Interviewer: The target is a META domain-containing protein from a Microthrixaceae bacterium: MQSDPLDATRWALEYLTLDGVSHMVSGRRVPEIAFLDGRVSADDGVNFAEGTYELEKDSFSASVSSTTSLSYPQEALPEHDLFEHLSSAHAAVLHGDFLHLRFGEGDNELVYHYEEEGAPA

The starting binder is a nanobody: QVQLQESGGGLVQAGDSLRLSCTTSGSTYSIHLAGWFRQAPGEEREFGASIDDGGNTNYADSVKGRFTISRDNAKNTVYLQMNSLKAEDTAVYYCAAVLRSVENPGGVDPYWGQGTQVTVSS

Folding the sequences together gives this model.
């Protein structure tokens, strides 16, 4: 048993928790994240980012940089800081079809639902 | 299996108020996060409002000040009070909830109701 459970998987953001307050995804495009061969691709509903990740048991880290610079809408949405949250993530916990990426200190997490692997981006 | 049941939709005049209800039924789940979305014909579903299990609320700019989301945990029910309705509020309104069970604390898939039609005429 040596496979990375995130490798070759894709996930859609369901909700996020910021300092104990949970927010539904409220933008028109649902953010996604994908993992392949130690690389991560993510979007925040507006922009895209790419980088690397490591997972050892539940210990998770990622380093992503935005690959686009589209303007955000005037309405600030909680998912629009997603790349900062992802880069500060320190744990990944899998429960059924859900991926919890915990970040920062306290009650903070990104919660994603599994999507079928191999689907085109 | 868990089910969400919306009620309270209908036909009203511009300026009227309407109250939607969404009740969860079945099992040992609790509502971690619930919200209302709406979809007009030919458009994508859009967010309206949400409320979490601490009572924290969020609203889309298009409904702030007119809509109020609330919950009654004893009845497992989430409400959307819609005031000062406009023709552009015409849509099917969907309740959504993220449920957290005792046995499965990572949660389950979001559940969506079947929708309730709200039609606002001038």
């Amino acid at each position: 048993m040596q496979s990375d459970p995130l490798d070759a998987t894709r996930w859609a953001l369901e909700y996020l928790t910021l300092d104990g307050v949970s927010h539904m995804v409220s933008g028109r495009r649902v953010p996604e994240i994908a993992f392949l061969d130690g690389r991560v691709s993510a979007d925040d509903g507006v922009n895209f980012a790419e980088g690397t990740y490591e997972l050892e048991k539940d210990s998770f880290s990622a380093s992503v940089s935005s690959t686009t610079s589209l303007s955000y809408p005037q309405e600030a949405l909680p998912e629009h800081d997603l790349f900062e949250h992802l880069s500060s993530a320190h744990a990944a916990v899998l429960h059924g079809d859900f991926l919890h990426l915990r970040f920062g200190e306290g009650d903070n997490e990104l919660v994603y639902h599994y999507e079928e692997e191999g689907a085109p981006a | 299996q868990v089910q969400l049941q919306e009620s309270g939709g209908g036909l009203v005049q511009a300026g009227d108020s309407l109250r939607l209800s969404c009740t969860t039924s079945g099992s040992t789940y609790s509502i971690h996060l619930a919200g209302w979305f709406r979809q007009a014909p030919g458009e994508e579903r859009e967010f309206g409002a949400s409320i979490d299990d601490g009572g924290n609320t969020n609203y889309a700019d298009s409904v702030k000040g007119r809509f109020t989301i609330s919950r009654d945990n004893a009845k497992n029910t989430v409400y959307l009070q819609m005031n000062s309705l406009k023709a552009e509020d015409t849509a099917v309104y969907y309740c959504a909830a993220v449920l957290r069970s005792v046995e499965n604390p990572g949660g389950v898939d979001p559940y969506w109701g079947q929708g309730t039609q709200v039609t606002v005429s001038s």

Where do they meet?

Designer: Mainly at the target's strand residues Y15 and V21 to H23 and the loop holding M24, with further contacts around H100. Both chains are numbered sequentially, without antibody numbering. All structures and outcomes here are computed predictions, untested by experiment.

Interviewer: The binder's L33, in CDR1, packs against the target's Y15, S22 and M24. What would you expect L33E to do to binding?

Designer: Probably weaken it greatly. No reliable pose emerges, likely because a charge is costly to bury between tyrosine and methionine.

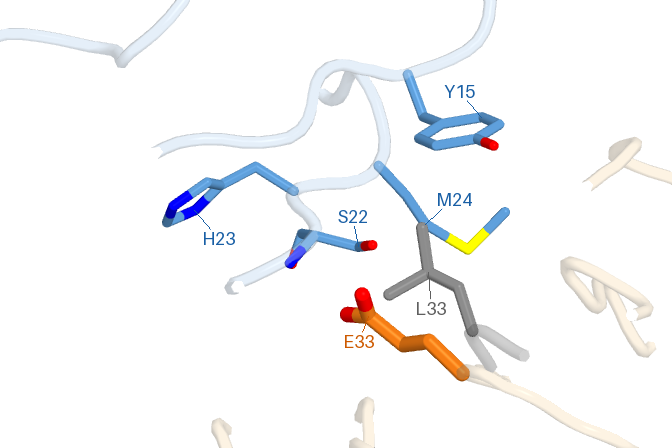
L33E beside the target's Y15, S22, H23 and M24, with the old side chain gray, the new one orange and target residues blue. Dashes in these pictures mark polar contacts in a single prediction; a bond that most other predictions lack is treated as absent in the text.

Interviewer: G35, also in CDR1, grazes the target's M24. Is G35L predicted to bind more strongly?

Designer: No, far more weakly, with no convincing placement. There may be no room for leucine.

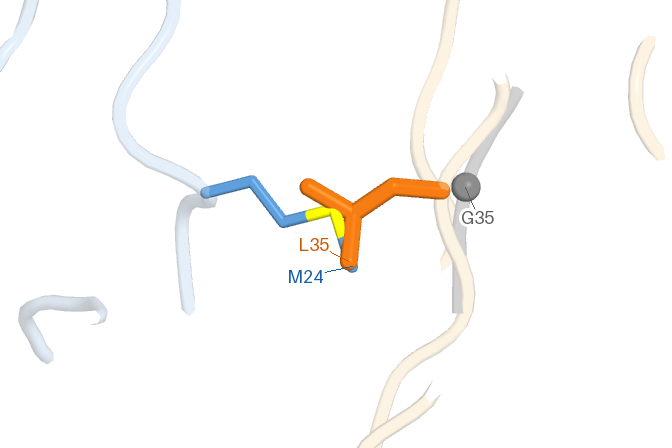
G35L, laid onto the baseline's pose, near the target's M24.

Interviewer: If L33F puts a ring against the target's Y15, S22 and M24, does the binder lose grip?

Designer: Yes, its predicted grip loosens sharply and the pose becomes uncertain. Phenylalanine is hydrophobic too, so size or shape is the likely problem.

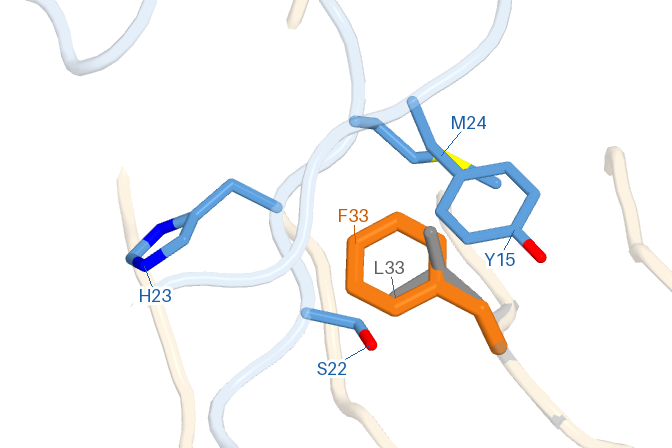
L33F, laid onto the baseline's pose, with the target's Y15 and S22 to M24.

Interviewer: Tighter or looser after L33V shortens that same side chain?

Designer: Looser, the prediction says, though less drastically. The pose is again unreliable; valine may not reach far enough to fill the space.

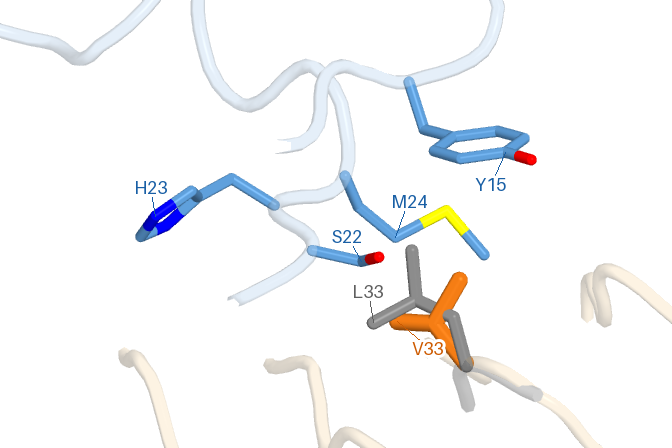
L33V with the target's Y15 and S22 to M24.

Interviewer: N56, in CDR2, rests on the target's V21. What do you expect from N56S?

Designer: Probably weaker binding. Serine hardly reaches V21, and that lost packing seems to outweigh a new contact between the binder's V108 and the target's Y15.

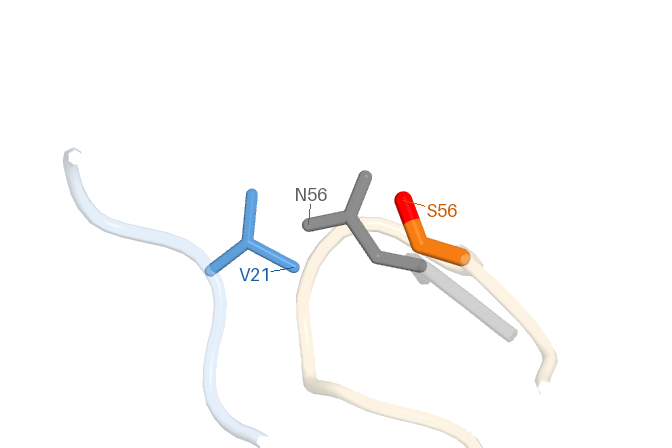
N56S beside the target's V21.

Interviewer: Is N56F, a larger replacement against V21, predicted to bind more strongly?

Designer: No, more weakly. The ring still packs on V21, so the contacts don't explain the drop.

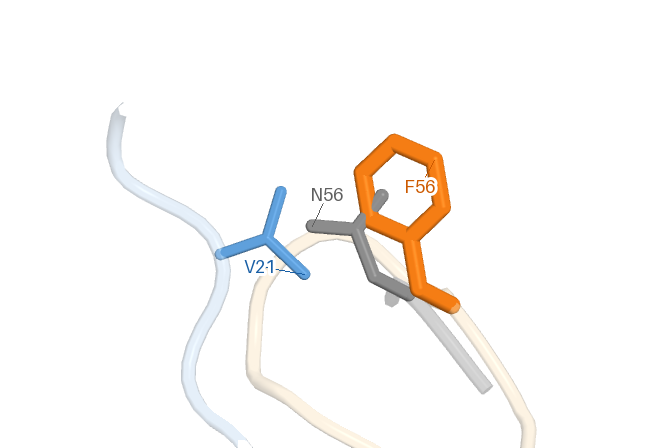
N56F beside the target's V21.

Interviewer: Would G35W, at the glycine skirting the target's M24, cost grip?

Designer: Yes, a great deal in the prediction, which finds no dependable pose. Tryptophan could crowd M24 or the nanobody's own fold.

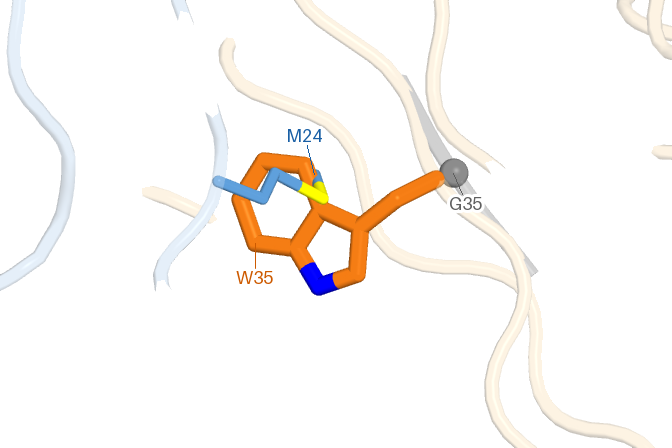
G35W, laid onto the baseline's pose, near the target's M24.

Interviewer: H32, in CDR1, lies against the target's Y15. Tighter or looser after H32N?

Designer: Looser, as modelled. Asparagine only brushes the target's S22, and the binder shifts. Its L33 trades Y15 for H23, D52 loses a hydrogen bond to the S22 backbone, and N56 leaves V21. New hydrogen bonds from its V108 and D109 to the target's Y15 and H95 apparently don't compensate. The histidine ring may hold the pose in register.

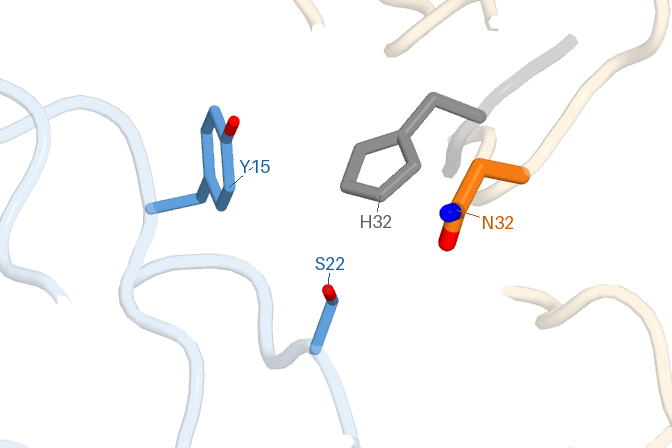
H32N with the target's Y15 and S22.

Interviewer: G107, in CDR3, just touches the target's F98. What should G107D do?

Designer: Probably strengthen binding, so it becomes the baseline. Aspartate packs on the target's H95 and hydrogen-bonds to it, plausibly using a polar partner that glycine couldn't reach. The binder's D61 also gains a backbone hydrogen bond with the target's E75.

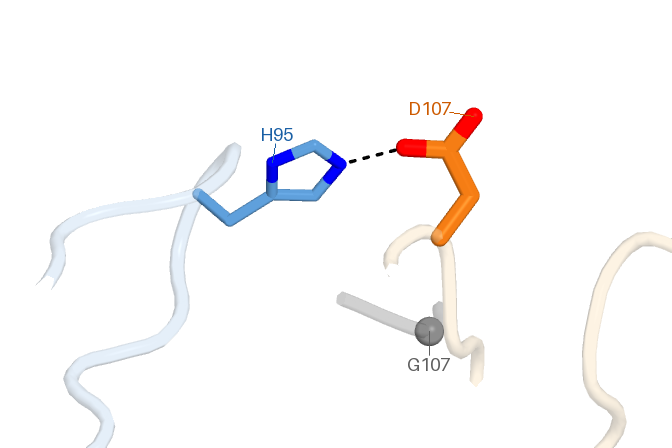
G107D beside the target's H95.

Interviewer: I31, in CDR1, makes no lasting contact with the target. Is I31L predicted to bind more strongly?

Designer: Yes, much more strongly, and it joins G107D in the baseline. Leucine makes no steady contact either. Elsewhere, the binder's A96 meets the target's M24 and G106 makes a backbone hydrogen bond to the target's H100, while D107 loses its bond to H95. The effect may come through loop shape, but these contacts don't account for its size.

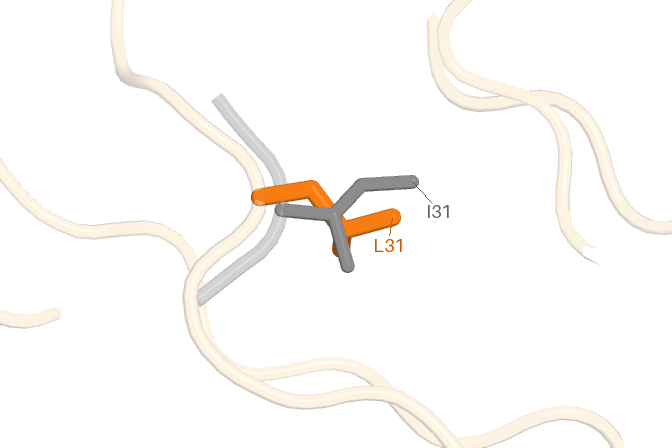
I31L, with no target residue close enough to be drawn.

Interviewer: On this baseline, would G35A, adding only a methyl near the target's M24, lose grip?

Designer: Yes, its modelled grip loosens greatly, with no trustworthy pose. Since even alanine suffers, the position may need glycine's tiny size or its backbone freedom.

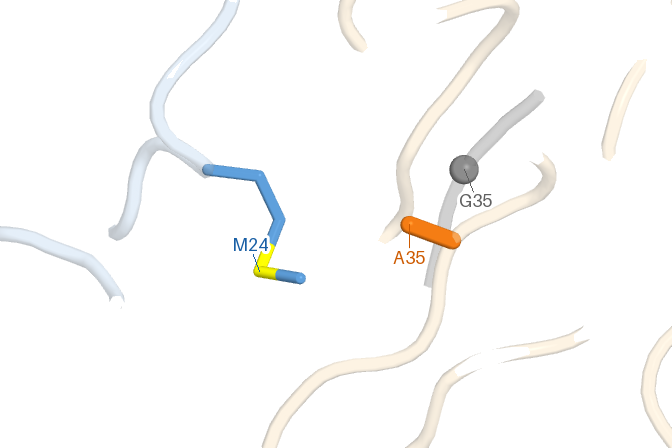
G35A near the target's M24.

Interviewer: Tighter or looser after L33D, at the leucine against the target's Y15, S22 and M24?

Designer: Far looser by prediction, and the pose is unresolved. Aspartate is both short and charged, where the site seems to want a snug hydrocarbon.

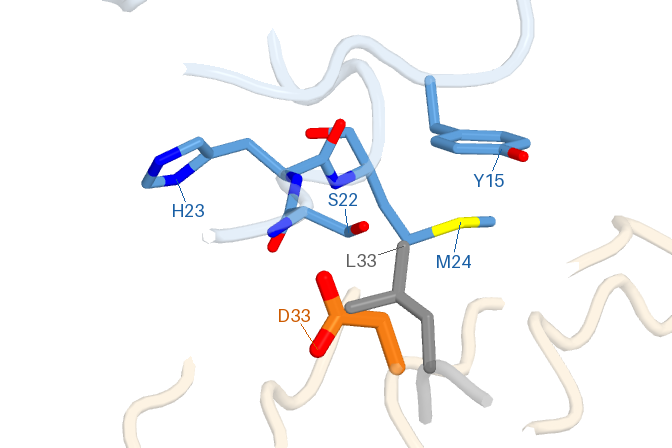
L33D with the target's Y15 and S22 to M24.

Interviewer: What would you expect from N56M, at the contact with the target's V21?

Designer: Probably much weaker binding, with no clear placement. Smaller, aromatic and flexible replacements all fall short, suggesting that asparagine's particular size and polarity matter.

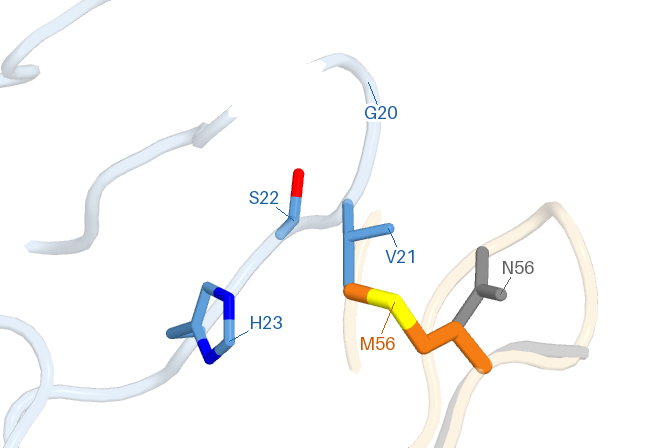
N56M, laid onto the baseline's pose, with the target's G20 to H23.

Interviewer: H32 now both packs on the target's Y15 and hydrogen-bonds to S22. Is H32Q predicted to bind more strongly?

Designer: No, far more weakly. Glutamine holds no steady contact, and the binder slides much as with asparagine, losing the same L33, D52 and N56 contacts despite gaining others. An amide seems unable to stand in for the ring.

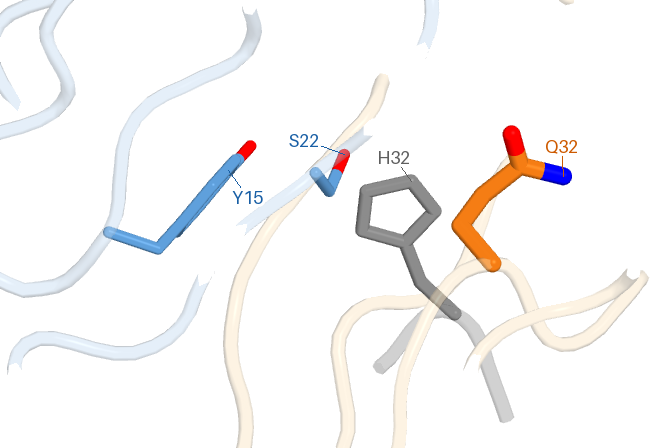
H32Q with the target's Y15 and S22.

Interviewer: P110, in CDR3, sits against the target's E14 and F98. Would P110M lose grip?

Designer: Yes, the computed loss is large. Methionine keeps E14 but not F98, and the backbone hydrogen bonds to the target's E75 and H100 disappear. Proline's rigidity probably helps position the loop.

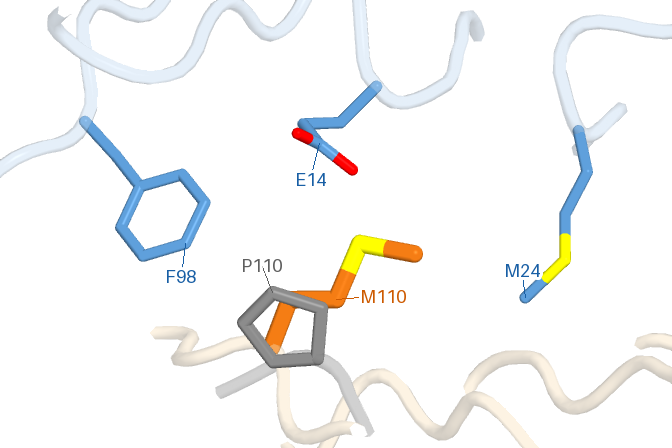
P110M with the target's E14, M24 and F98.

Interviewer: D52, in CDR2, hydrogen-bonds to the backbone of the target's S22. Tighter or looser after D52G?

Designer: Much looser, according to the model, which settles on no firm pose. Removing the side chain likely removes an anchor on that strand.

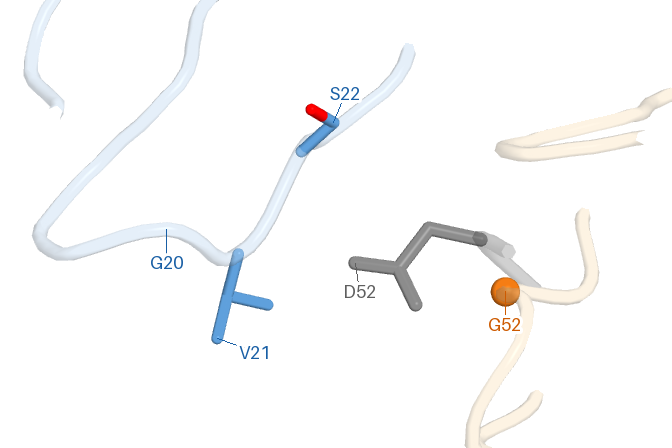
D52G with the target's G20, V21 and S22.

Interviewer: G106, in CDR3, has that backbone hydrogen bond to the target's H100. What do you expect G106Y to do?

Designer: Probably strengthen binding, and the baseline takes it on. Tyrosine keeps the bond and packs against the target's V93, H100 and R102. Covering that surface with a ring seems to outweigh losing the hydrogen bond from the binder's N58 to the target's H23.

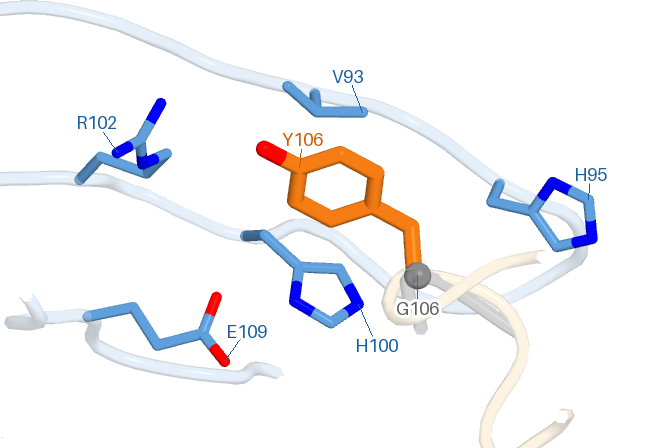
G106Y with the target's V93, H95, H100, R102 and E109.

Interviewer: N104, also in CDR3, lightly touches the target's H95. Is N104D predicted to bind more strongly?

Designer: No, it appears comparable, so the baseline keeps asparagine. Aspartate hydrogen-bonds to H95, and the binder's N58 regains its bond to H23. Perhaps these bonds only repay the cost of displacing water.

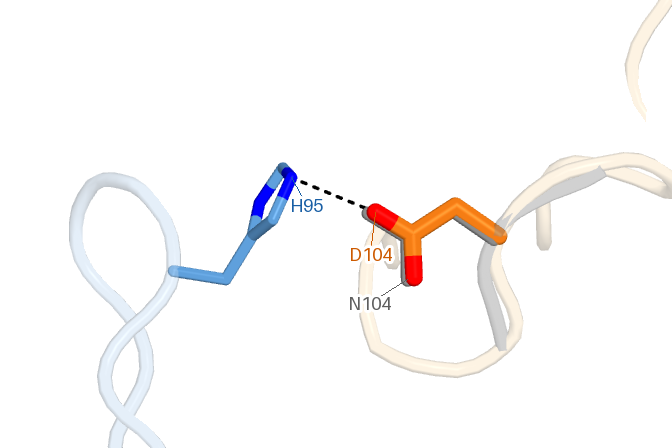
N104D beside the target's H95.

Interviewer: Which design comes out best overall?

Designer: The one carrying I31L, G106Y and G107D, which has a confidently modelled interface and is predicted to bind far better than the start: QVQLQESGGGLVQAGDSLRLSCTTSGSTYSLHLAGWFRQAPGEEREFGASIDDGGNTNYADSVKGRFTISRDNAKNTVYLQMNSLKAEDTAVYYCAAVLRSVENPYDVDPYWGQGTQVTVSS

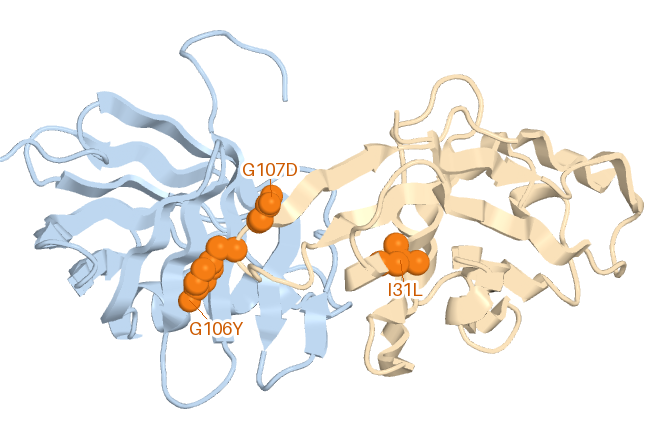
The final complex, with the target pale blue, the binder pale orange and side chains that differ from the start as orange spheres.

Interviewer: So what does this target want from a binder?

Designer: Around the target's Y15 and V21 to M24, the predictions favor an exact fit: the binder's histidine ring at 32, leucine at 33, glycine at 35, aspartate at 52 and asparagine at 56. They disfavor charge or a change of size at 33, any tested side chain at 35, and amides at 32.

Across the target's V93 to R102, they favor added side chains in CDR3: tyrosine at 106 over V93, H100 and R102, and aspartate at 107 against H95, with proline kept at 110 against E14 and F98. Extra hydrogen bonds alone need not help, as 104 shows. Leucine at 31 is also strongly favored, apparently without touching the target.